Recognition of a helical surface on an Amphi-Trp domain protein by an antibody Fv

The surface covered by the antibody was helical and rich in charge, with arginine, lysine and glutamate side chains surrounding a glycine and a leucine. It belonged to an Amphi-Trp domain-containing protein from Chloroflexota.

Target sequence: MPNIRKLTSEEIRVIERRIKGQRKLIEEEYDALLGDYSDGDYGEAELSEGENRITVRNRLKAAANRRNLSLDFKRTKGNILRFRVISKSNGEARDLQEVDTPTPAPRSGRPKKKV

Starting Fv: VH: EVKLHQSGAELVNPGASVKISCKAPGYTSSGYYMEWVKQRPGHGLEWIGEIDVDDGRTNYNEKFKDKATFTADTSSNTAYMQLSSLTSDDSAVYYCAKDNIIYWGQGTTVTVSS VL: DIELTQSPSSMYASLGERVTITCKASQDIEGFLNWFQQKPGKSPKTLIYHASLLLDGVPSRFSGSGSGQDYSLIISSLEFEDMGIYYCLQFGSLLITFGGGTKLELK

A model of the two together, with the target as the first chain:
Amino acid sequence: MPNIRKLTSEEIRVIERRIKGQRKLIEEEYDALLGDYSDGDYGEAELSEGENRITVRNRLKAAANRRNLSLDFKRTKGNILRFRVISKSNGEARDLQEVDTPTPAPRSGRPKKKV
Amino acid sequence: EVKLHQSGAELVNPGASVKISCKAPGYTSSGYYMEWVKQRPGHGLEWIGEIDVDDGRTNYNEKFKDKATFTADTSSNTAYMQLSSLTSDDSAVYYCAKDNIIYWGQGTTVTVSS
Amino acid sequence: DIELTQSPSSMYASLGERVTITCKASQDIEGFLNWFQQKPGKSPKTLIYHASLLLDGVPSRFSGSGSGQDYSLIISSLEFEDMGIYYCLQFGSLLITFGGGTKLELK
Repeated sequence: MPNIRKLTSEEIRVIERRIKGQRKLIEEEYDALLGDYSDGDYGEAELSEGENRITVRNRLKAAANRRNLSLDFKRTKGNILRFRVISKSNGEARDLQEVDTPTPAPRSGRPKKKV
Repeated sequence: EVKLHQSGAELVNPGASVKISCKAPGYTSSGYYMEWVKQRPGHGLEWIGEIDVDDGRTNYNEKFKDKATFTADTSSNTAYMQLSSLTSDDSAVYYCAKDNIIYWGQGTTVTVSS
Repeated sequence: DIELTQSPSSMYASLGERVTITCKASQDIEGFLNWFQQKPGKSPKTLIYHASLLLDGVPSRFSGSGSGQDYSLIISSLEFEDMGIYYCLQFGSLLITFGGGTKLELK
């Protein structure tokens, strides 16, 4: 049988602070990864062992949005996420694959996290 | 690296008040706690309290409940601590810190003349 | 209040030595402990969060371990720039508290 109890106000405040602090730390880490990117840049993230592709992609999208950018993710396989950076004033991120025939050379710096 | 910028040093008379500011980077959405810490030689570090910058809710160390008042201005990404009824015991370096005390401001020295 | 006891309060070590600094909590804090460094006249710099997670930009010679009440900061090979005062803090309770510090000096 589970042991059930109500949390106190104090315990709830501690939990809320911890969760908010951890979320914000992660957000700020991802914001820093995009700090040198601007409209028209390409980027590539190589995922480390244990990193979830969907989670990393969503965090990159959210970080771009906080910087008034959008990411147009390209089809890739395995542990690679590749994207083009688009200013939000230029339209929707998903439509840009069809407008350019040659892909510019990727920027040499890849976003990377230590795990 | 998040850089927090605090207001400059203060030299104040006993009984006065001082208000210290702490500015976070401007591109960050709100949604964080700002923590305040006091450091004096021989007394170590003491947590003063915190403010949730989303809704203005505060938690104070009981020791500082009648000394410190926190506010925040989300439009400028700036948190404030006011210290009142200053005495020589309030002479210290004061830090702001955020994200479970991961990122620290540069510190603000308050000197209460006597 | 949760008390944090750091050991040693001060120490001398040589370049290249392995340094271990401990922090003992008066009750279980479930790993909610950070380590930070402060050099004279400077603001604190966080090294380790949540007991063992290394912050970006912190040299890999730093590591943290521990659980429950017992935590350690380890410098695998001391370098000159590592001199300063090391503190732990806990945020496992509403009242955040700090260790007394460990002053690390070059022998």

Binder residues carry the prefix H: or L: for the heavy or light chain, and target residues carry none. Numbering is sequential along each chain. Every structure, and every gain, loss or lack of change, was estimated by computation rather than measured.

In the starting model, H:Y33, H:E50 and CDR-L3 gathered around R17, while aspartates of CDR-H2 paired with K20. CDR-H3 lay across G21, K24 and L25. This design was the initial reference, the running best from which each variant was made and against which it was compared.

The substitution L:I96→P was strongly disfavored by the calculation. The isoleucine, in CDR-L3, had rested against R17, and with proline the complex could not be modelled reliably. Proline restricts the backbone and lacks an amide hydrogen, so it may have distorted the loop as well as removing nonpolar contact.

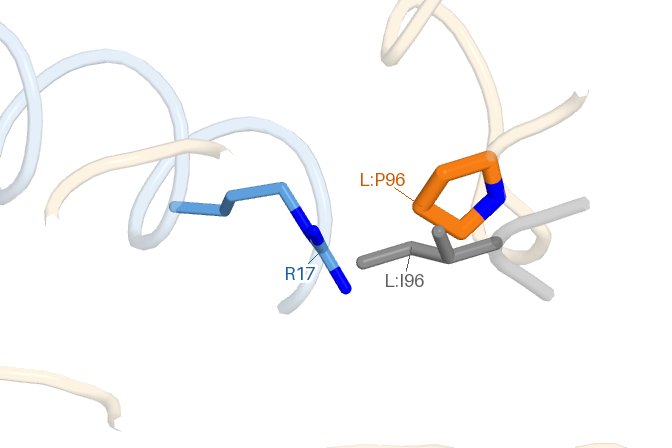
L:I96→P beside R17, with the old side chain in gray, the new one in orange and the target in blue. Only one of the repeated predictions is pictured each time, with dashes for its possible hydrogen bonds; some don't hold up in repeat predictions, and the text doesn't count them.

L:L94→S, in the same loop, ranked far worse. Leucine had packed against E10 and V14 while its backbone hydrogen-bonded to R17. The serine variant had no dependable placement on the target, which suggested that this particular background could not spare the nonpolar contact.

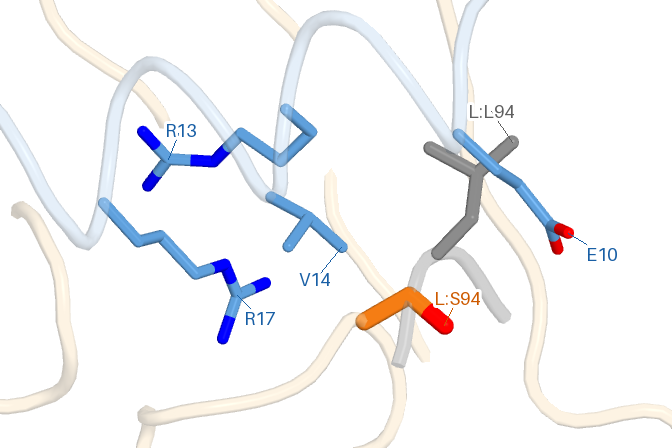
L:L94→S with target residues E10, R13, V14 and R17.

For L:L95→R the predicted effect was neutral, and the reference was kept. Neither leucine nor arginine made lasting contact with the target, which probably explains why so large a chemical change within CDR-L3 mattered so little.

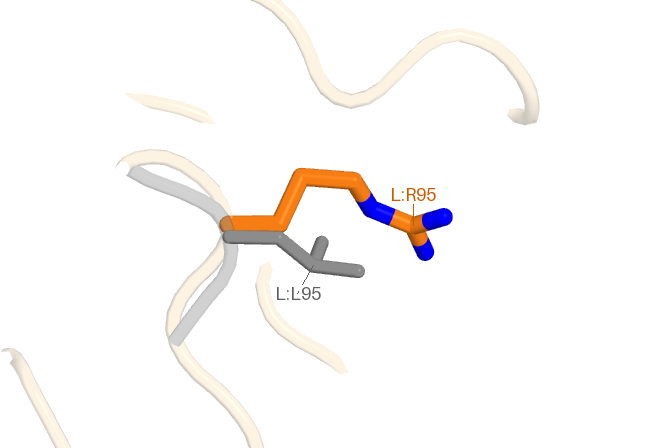
L:L95→R, with no target residue near enough to be drawn.

H:D99→A had a large negative predicted effect. This CDR-H3 aspartate had lain against K24, close to the like charge of E28. Removing it might have been expected to relieve repulsion, but no reliable complex emerged, and the contacts left the loss unexplained.

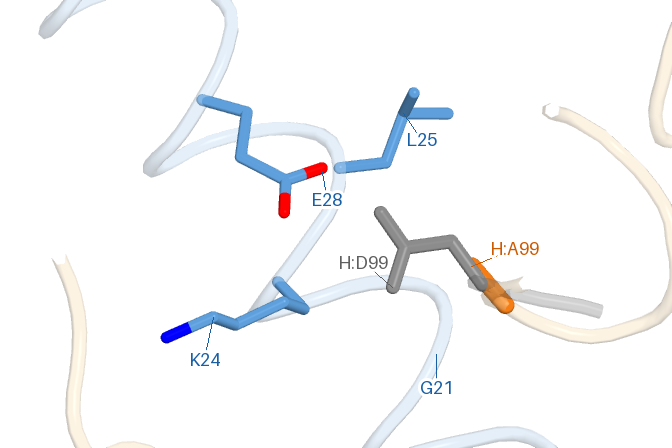
H:D99→A laid onto the earlier pose, with G21, K24, L25 and E28.

H:I102→V ranked better and became the reference. Both residues packed against L25 from CDR-H3. Valine keeps the branched, nonpolar character of isoleucine with one carbon fewer, so it may have fitted more easily, although the unchanged contact offered no clear explanation.

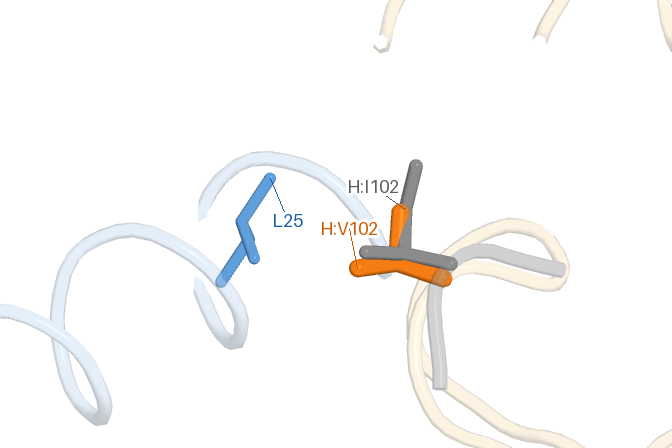
H:I102→V next to the target's L25.

On this background, H:D99→A + L:L94→S was favored by the calculation, and both substitutions were carried forward. Alanine retained the packing against K24 and L25 without placing a negative charge near E28. Serine gave up V14 but hydrogen-bonded to E10 and preserved the backbone bond to R17. Elsewhere, H:S30 bonded to E27, H:Y103 bonded to E29, and L:Y49 came against Q22.

Each substitution had ranked far worse alone in the starting design. Their value therefore depended on context, but whether they needed each other, H:V102 or both could not be separated.

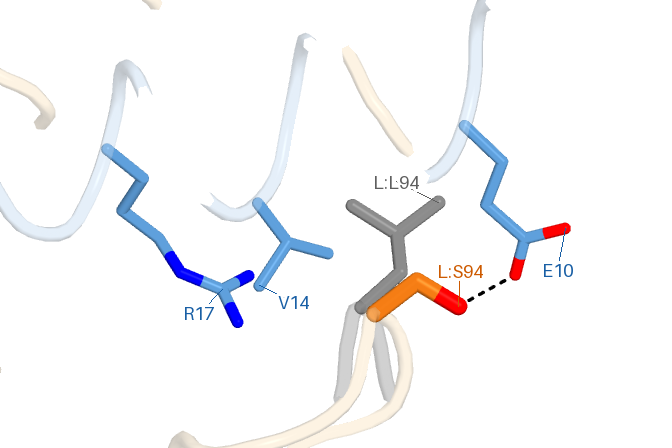
L:L94→S with E10, V14 and R17, the old binder laid onto the new pose.

H:Y27→D + H:Y32→E ranked far below the new reference. These CDR-H1 tyrosines had leaned on R67 and K24, respectively, and the acidic variant could not be placed with confidence. Although carboxylates can pair with basic residues, the rings may have served better by covering the hydrocarbon portions of those long side chains. The loss could not be divided between the two substitutions.

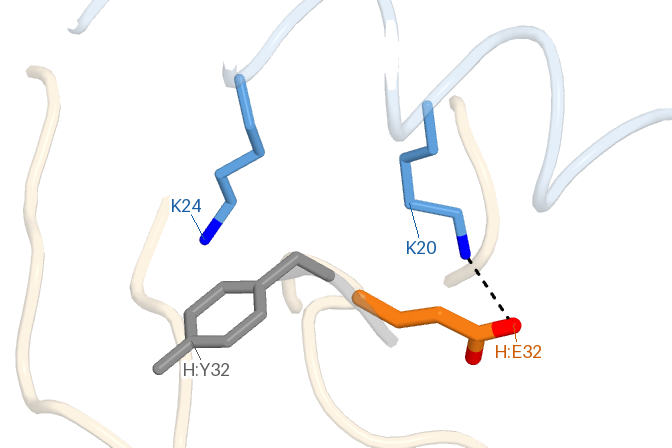
H:Y32→E with the target lysines K20 and K24.

The predicted effect of L:F91→S was strongly negative. Phenylalanine had packed against R18 from CDR-L3, whereas serine only grazed R17. The hydrogen bonds from H:N100 to the R18 backbone and from H:S30 to E27 disappeared, as did the packing of H:E50 against R17. A new salt bridge from L:E30 to R18 and contact between H:N59 and R13 apparently could not make up for the ring.

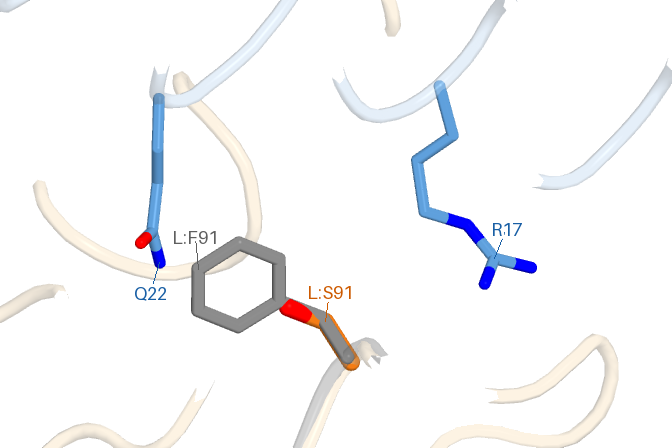
L:F91→S with R17 and Q22, the old binder laid onto the new pose.

H:G31→Q had a positive predicted effect and entered the reference. Glutamine, like glycine, made only glancing contact with K20 and K24 from CDR-H1. The backbone hydrogen bond to K24 passed from H:S30 to H:S29, the bonds from H:S30 to E27 and H:Y103 to E29 were lost, and H:K98 approached the like charge of K24. The loop may have settled differently, but these contacts did not account for the gain.

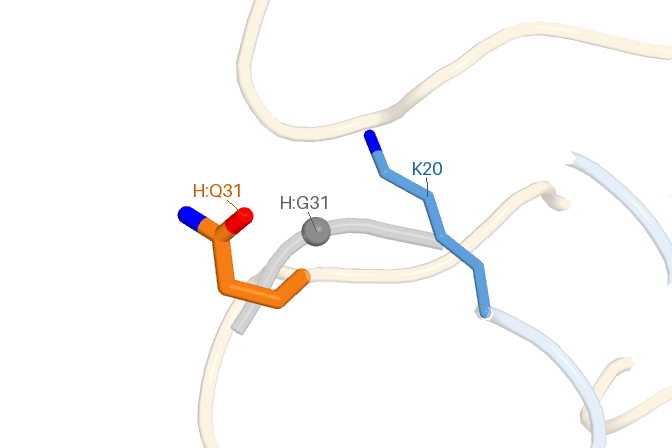
H:G31→Q beside the target's K20.

H:Y27→S was heavily disfavored. In the reference, tyrosine packed against D31 and R67 and hydrogen-bonded to the latter; serine scarcely reached D31 and R66. The binder shifted, and H:K3 lost its salt bridge and hydrogen bond to E28. The long aromatic side chain thus appeared to brace this edge of the interface.

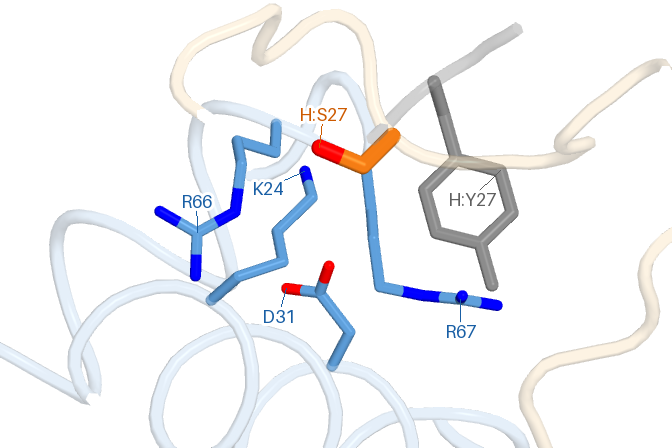
H:Y27→S with K24, D31, R66 and R67.

With H:Y32→H the design ranked far worse. Tyrosine had lain against K24, and the histidine variant yielded no trustworthy arrangement of the complex. A smaller, more polar ring was probably a poor cover for the lysine chain, a reading consistent with the earlier variant that included glutamate here.

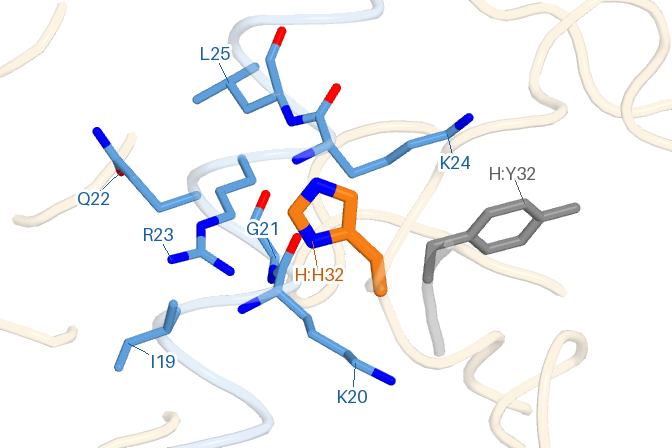
H:Y32→H laid onto the earlier pose, with target residues I19 through L25.

H:R57→K + L:S93→W produced a large negative predicted effect. The CDR-H2 arginine had formed a salt bridge with E16, despite lying near K20, whereas lysine found no stable partner. Tryptophan kept the backbone bond to R17 that serine had made. The binder moved, losing the hydrogen bonds from H:Y27 to R67 and H:S29 to E27, along with the packing of H:K98 against E28. The shorter reach of lysine, the bulk of tryptophan or both could have been responsible.

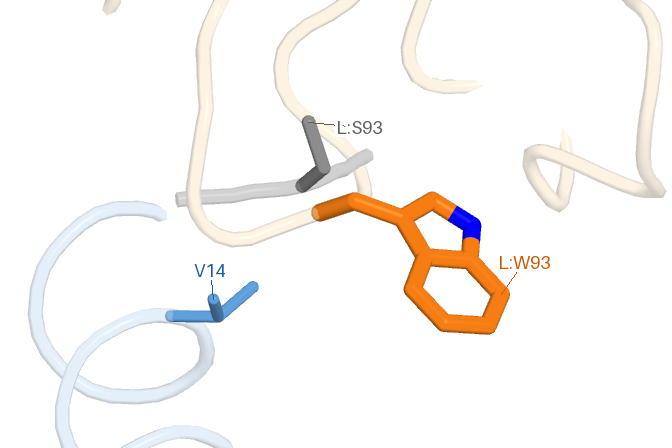
L:S93→W with the target's V14.

The framework substitution L:Y49→W ranked far worse than the reference. Tyrosine had both hydrogen-bonded to Q22 and packed against L25. With tryptophan the position of the binder became uncertain, perhaps because the larger ring crowded the site and lacked the hydroxyl group.

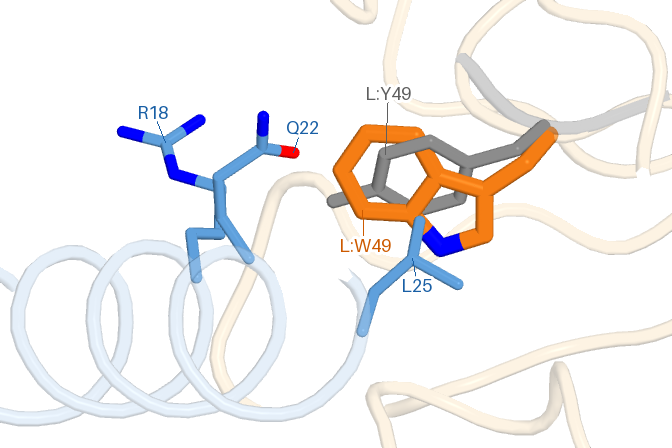
L:Y49→W laid onto the earlier pose, with R18, Q22 and L25.

H:N100→L was disfavored by the calculation. Both side chains sat against G21, where the absence of a side chain leaves the helix backbone accessible, but only asparagine hydrogen-bonded to the backbone of R18. The bond from L:Y49 to Q22 was also lost. Similar size without the polar amide appeared insufficient at this CDR-H3 position.

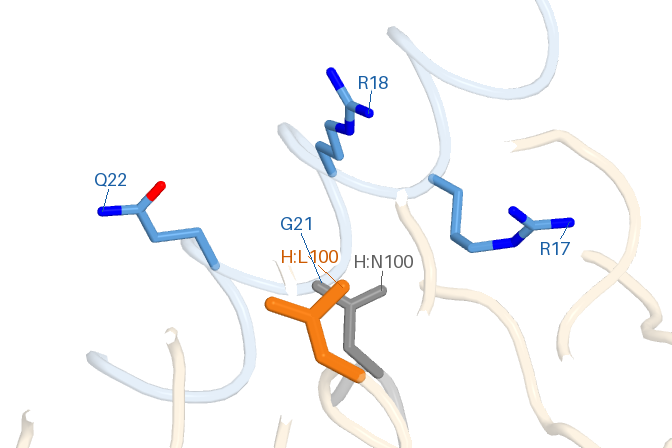
H:N100→L with R17, R18, G21 and Q22.

For the reversion H:A99→D, the predicted effect was strongly negative. Alanine had fitted against K24 and L25, and restoring aspartate left no well-defined complex. Repulsion from E28 may have contributed, although earlier references had accommodated it. Both variants that combined H:D99 with L:S94 fared poorly, which hinted that the two positions were coupled.

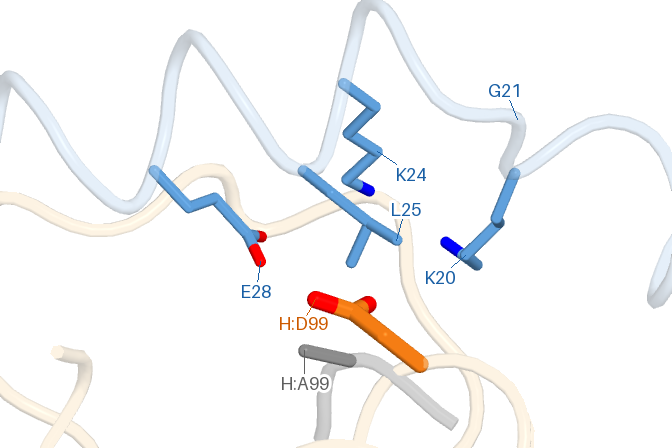
H:A99→D with K20, G21, K24, L25 and E28.

H:A99→V + L:Y49→H ranked far worse. Valine kept the contacts with K24 and L25 and added G21, while histidine stayed against L25 but lost the bond to Q22. Among other changes, H:K3 released E28, H:V2 came against it, and H:Y27 reached R66. Crowding by valine and the missing tyrosine hydroxyl were both plausible causes, and neither was tested alone.

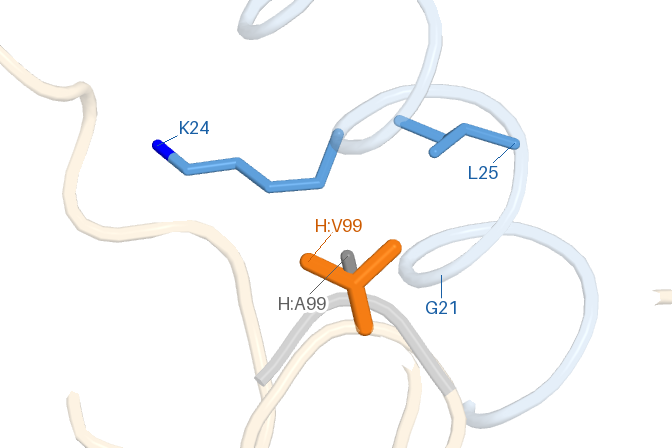
H:A99→V with G21, K24 and L25.

L:S94→N was strongly disfavored. Serine had lain against E10 and hydrogen-bonded to it, with its backbone bonded to R17, whereas the asparagine variant gave no reliable model. Asparagine can also donate hydrogen bonds, so the geometry of the short hydroxyl side chain may have mattered more than polarity in this background.

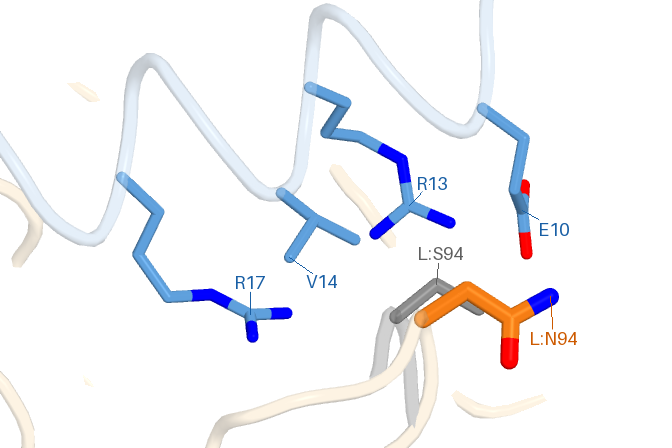
L:S94→N laid onto the earlier pose, with E10, R13, V14 and R17.

L:L55→F, in CDR-L2, ranked far below the reference. Leucine had only brushed L25 and E29, and phenylalanine made no persistent contact with the target. The bond from L:Y49 to Q22 vanished, suggesting an indirect effect in which the larger side chain disturbed its neighbors within the antibody.

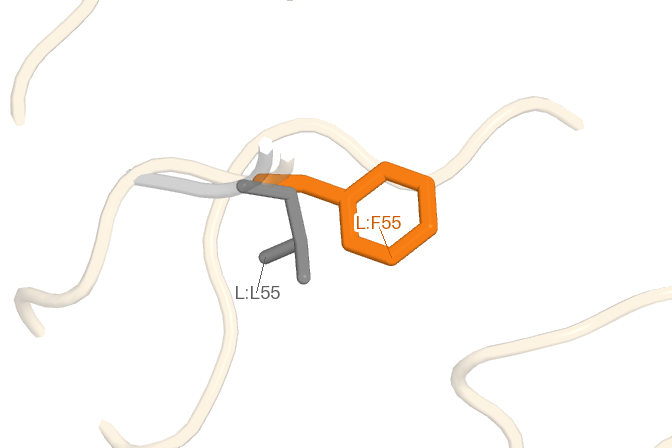
L:L55→F, the old binder laid onto the new pose, with no target residue near enough to be drawn.

The best design overall was H:G31→Q + H:D99→A + H:I102→V + L:L94→S. It ranked far better than the starting Fv, and its interface was predicted with confidence.

Final Fv: VH: EVKLHQSGAELVNPGASVKISCKAPGYTSSQYYMEWVKQRPGHGLEWIGEIDVDDGRTNYNEKFKDKATFTADTSSNTAYMQLSSLTSDDSAVYYCAKANIVYWGQGTTVTVSS VL: DIELTQSPSSMYASLGERVTITCKASQDIEGFLNWFQQKPGKSPKTLIYHASLLLDGVPSRFSGSGSGQDYSLIISSLEFEDMGIYYCLQFGSSLITFGGGTKLELK

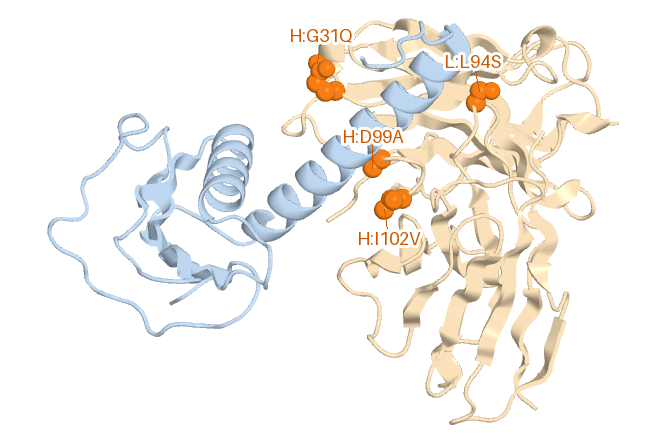
The whole final complex, with the target in pale blue, the binder in pale orange and the side chains that differ from the start as orange spheres.

On this target, the predictions favored aromatic side chains laid against long basic ones: H:Y27 on R67, H:Y32 on K24 and L:F91 on R18. Charge pairs accompanied them, joining H:E50 to R17, H:D52 to K20, H:R57 to E16, and H:K3 and H:K98 to E28. Around G21 and L25, the preference was for compact nonpolar residues at H:A99 and H:V102, an amide at H:N100 to reach the helix backbone, and a tyrosine at L:Y49 to span Q22 and L25. Near E10 and R17, the favored arrangement kept L:I96 and the CDR-L3 backbone bonds, with L:S94 favored only in the company of H:A99 and H:V102. Glutamine was preferred to glycine at H:31, for no evident reason.

The calculation disfavored replacing the contacting rings with smaller polar or acidic residues, enlarging L:Y49 or L:L55, putting proline at L:96, and exchanging the H:N100 amide for hydrocarbon. At H:99 and L:94 its preferences reversed with the background, so those positions were best judged in combination.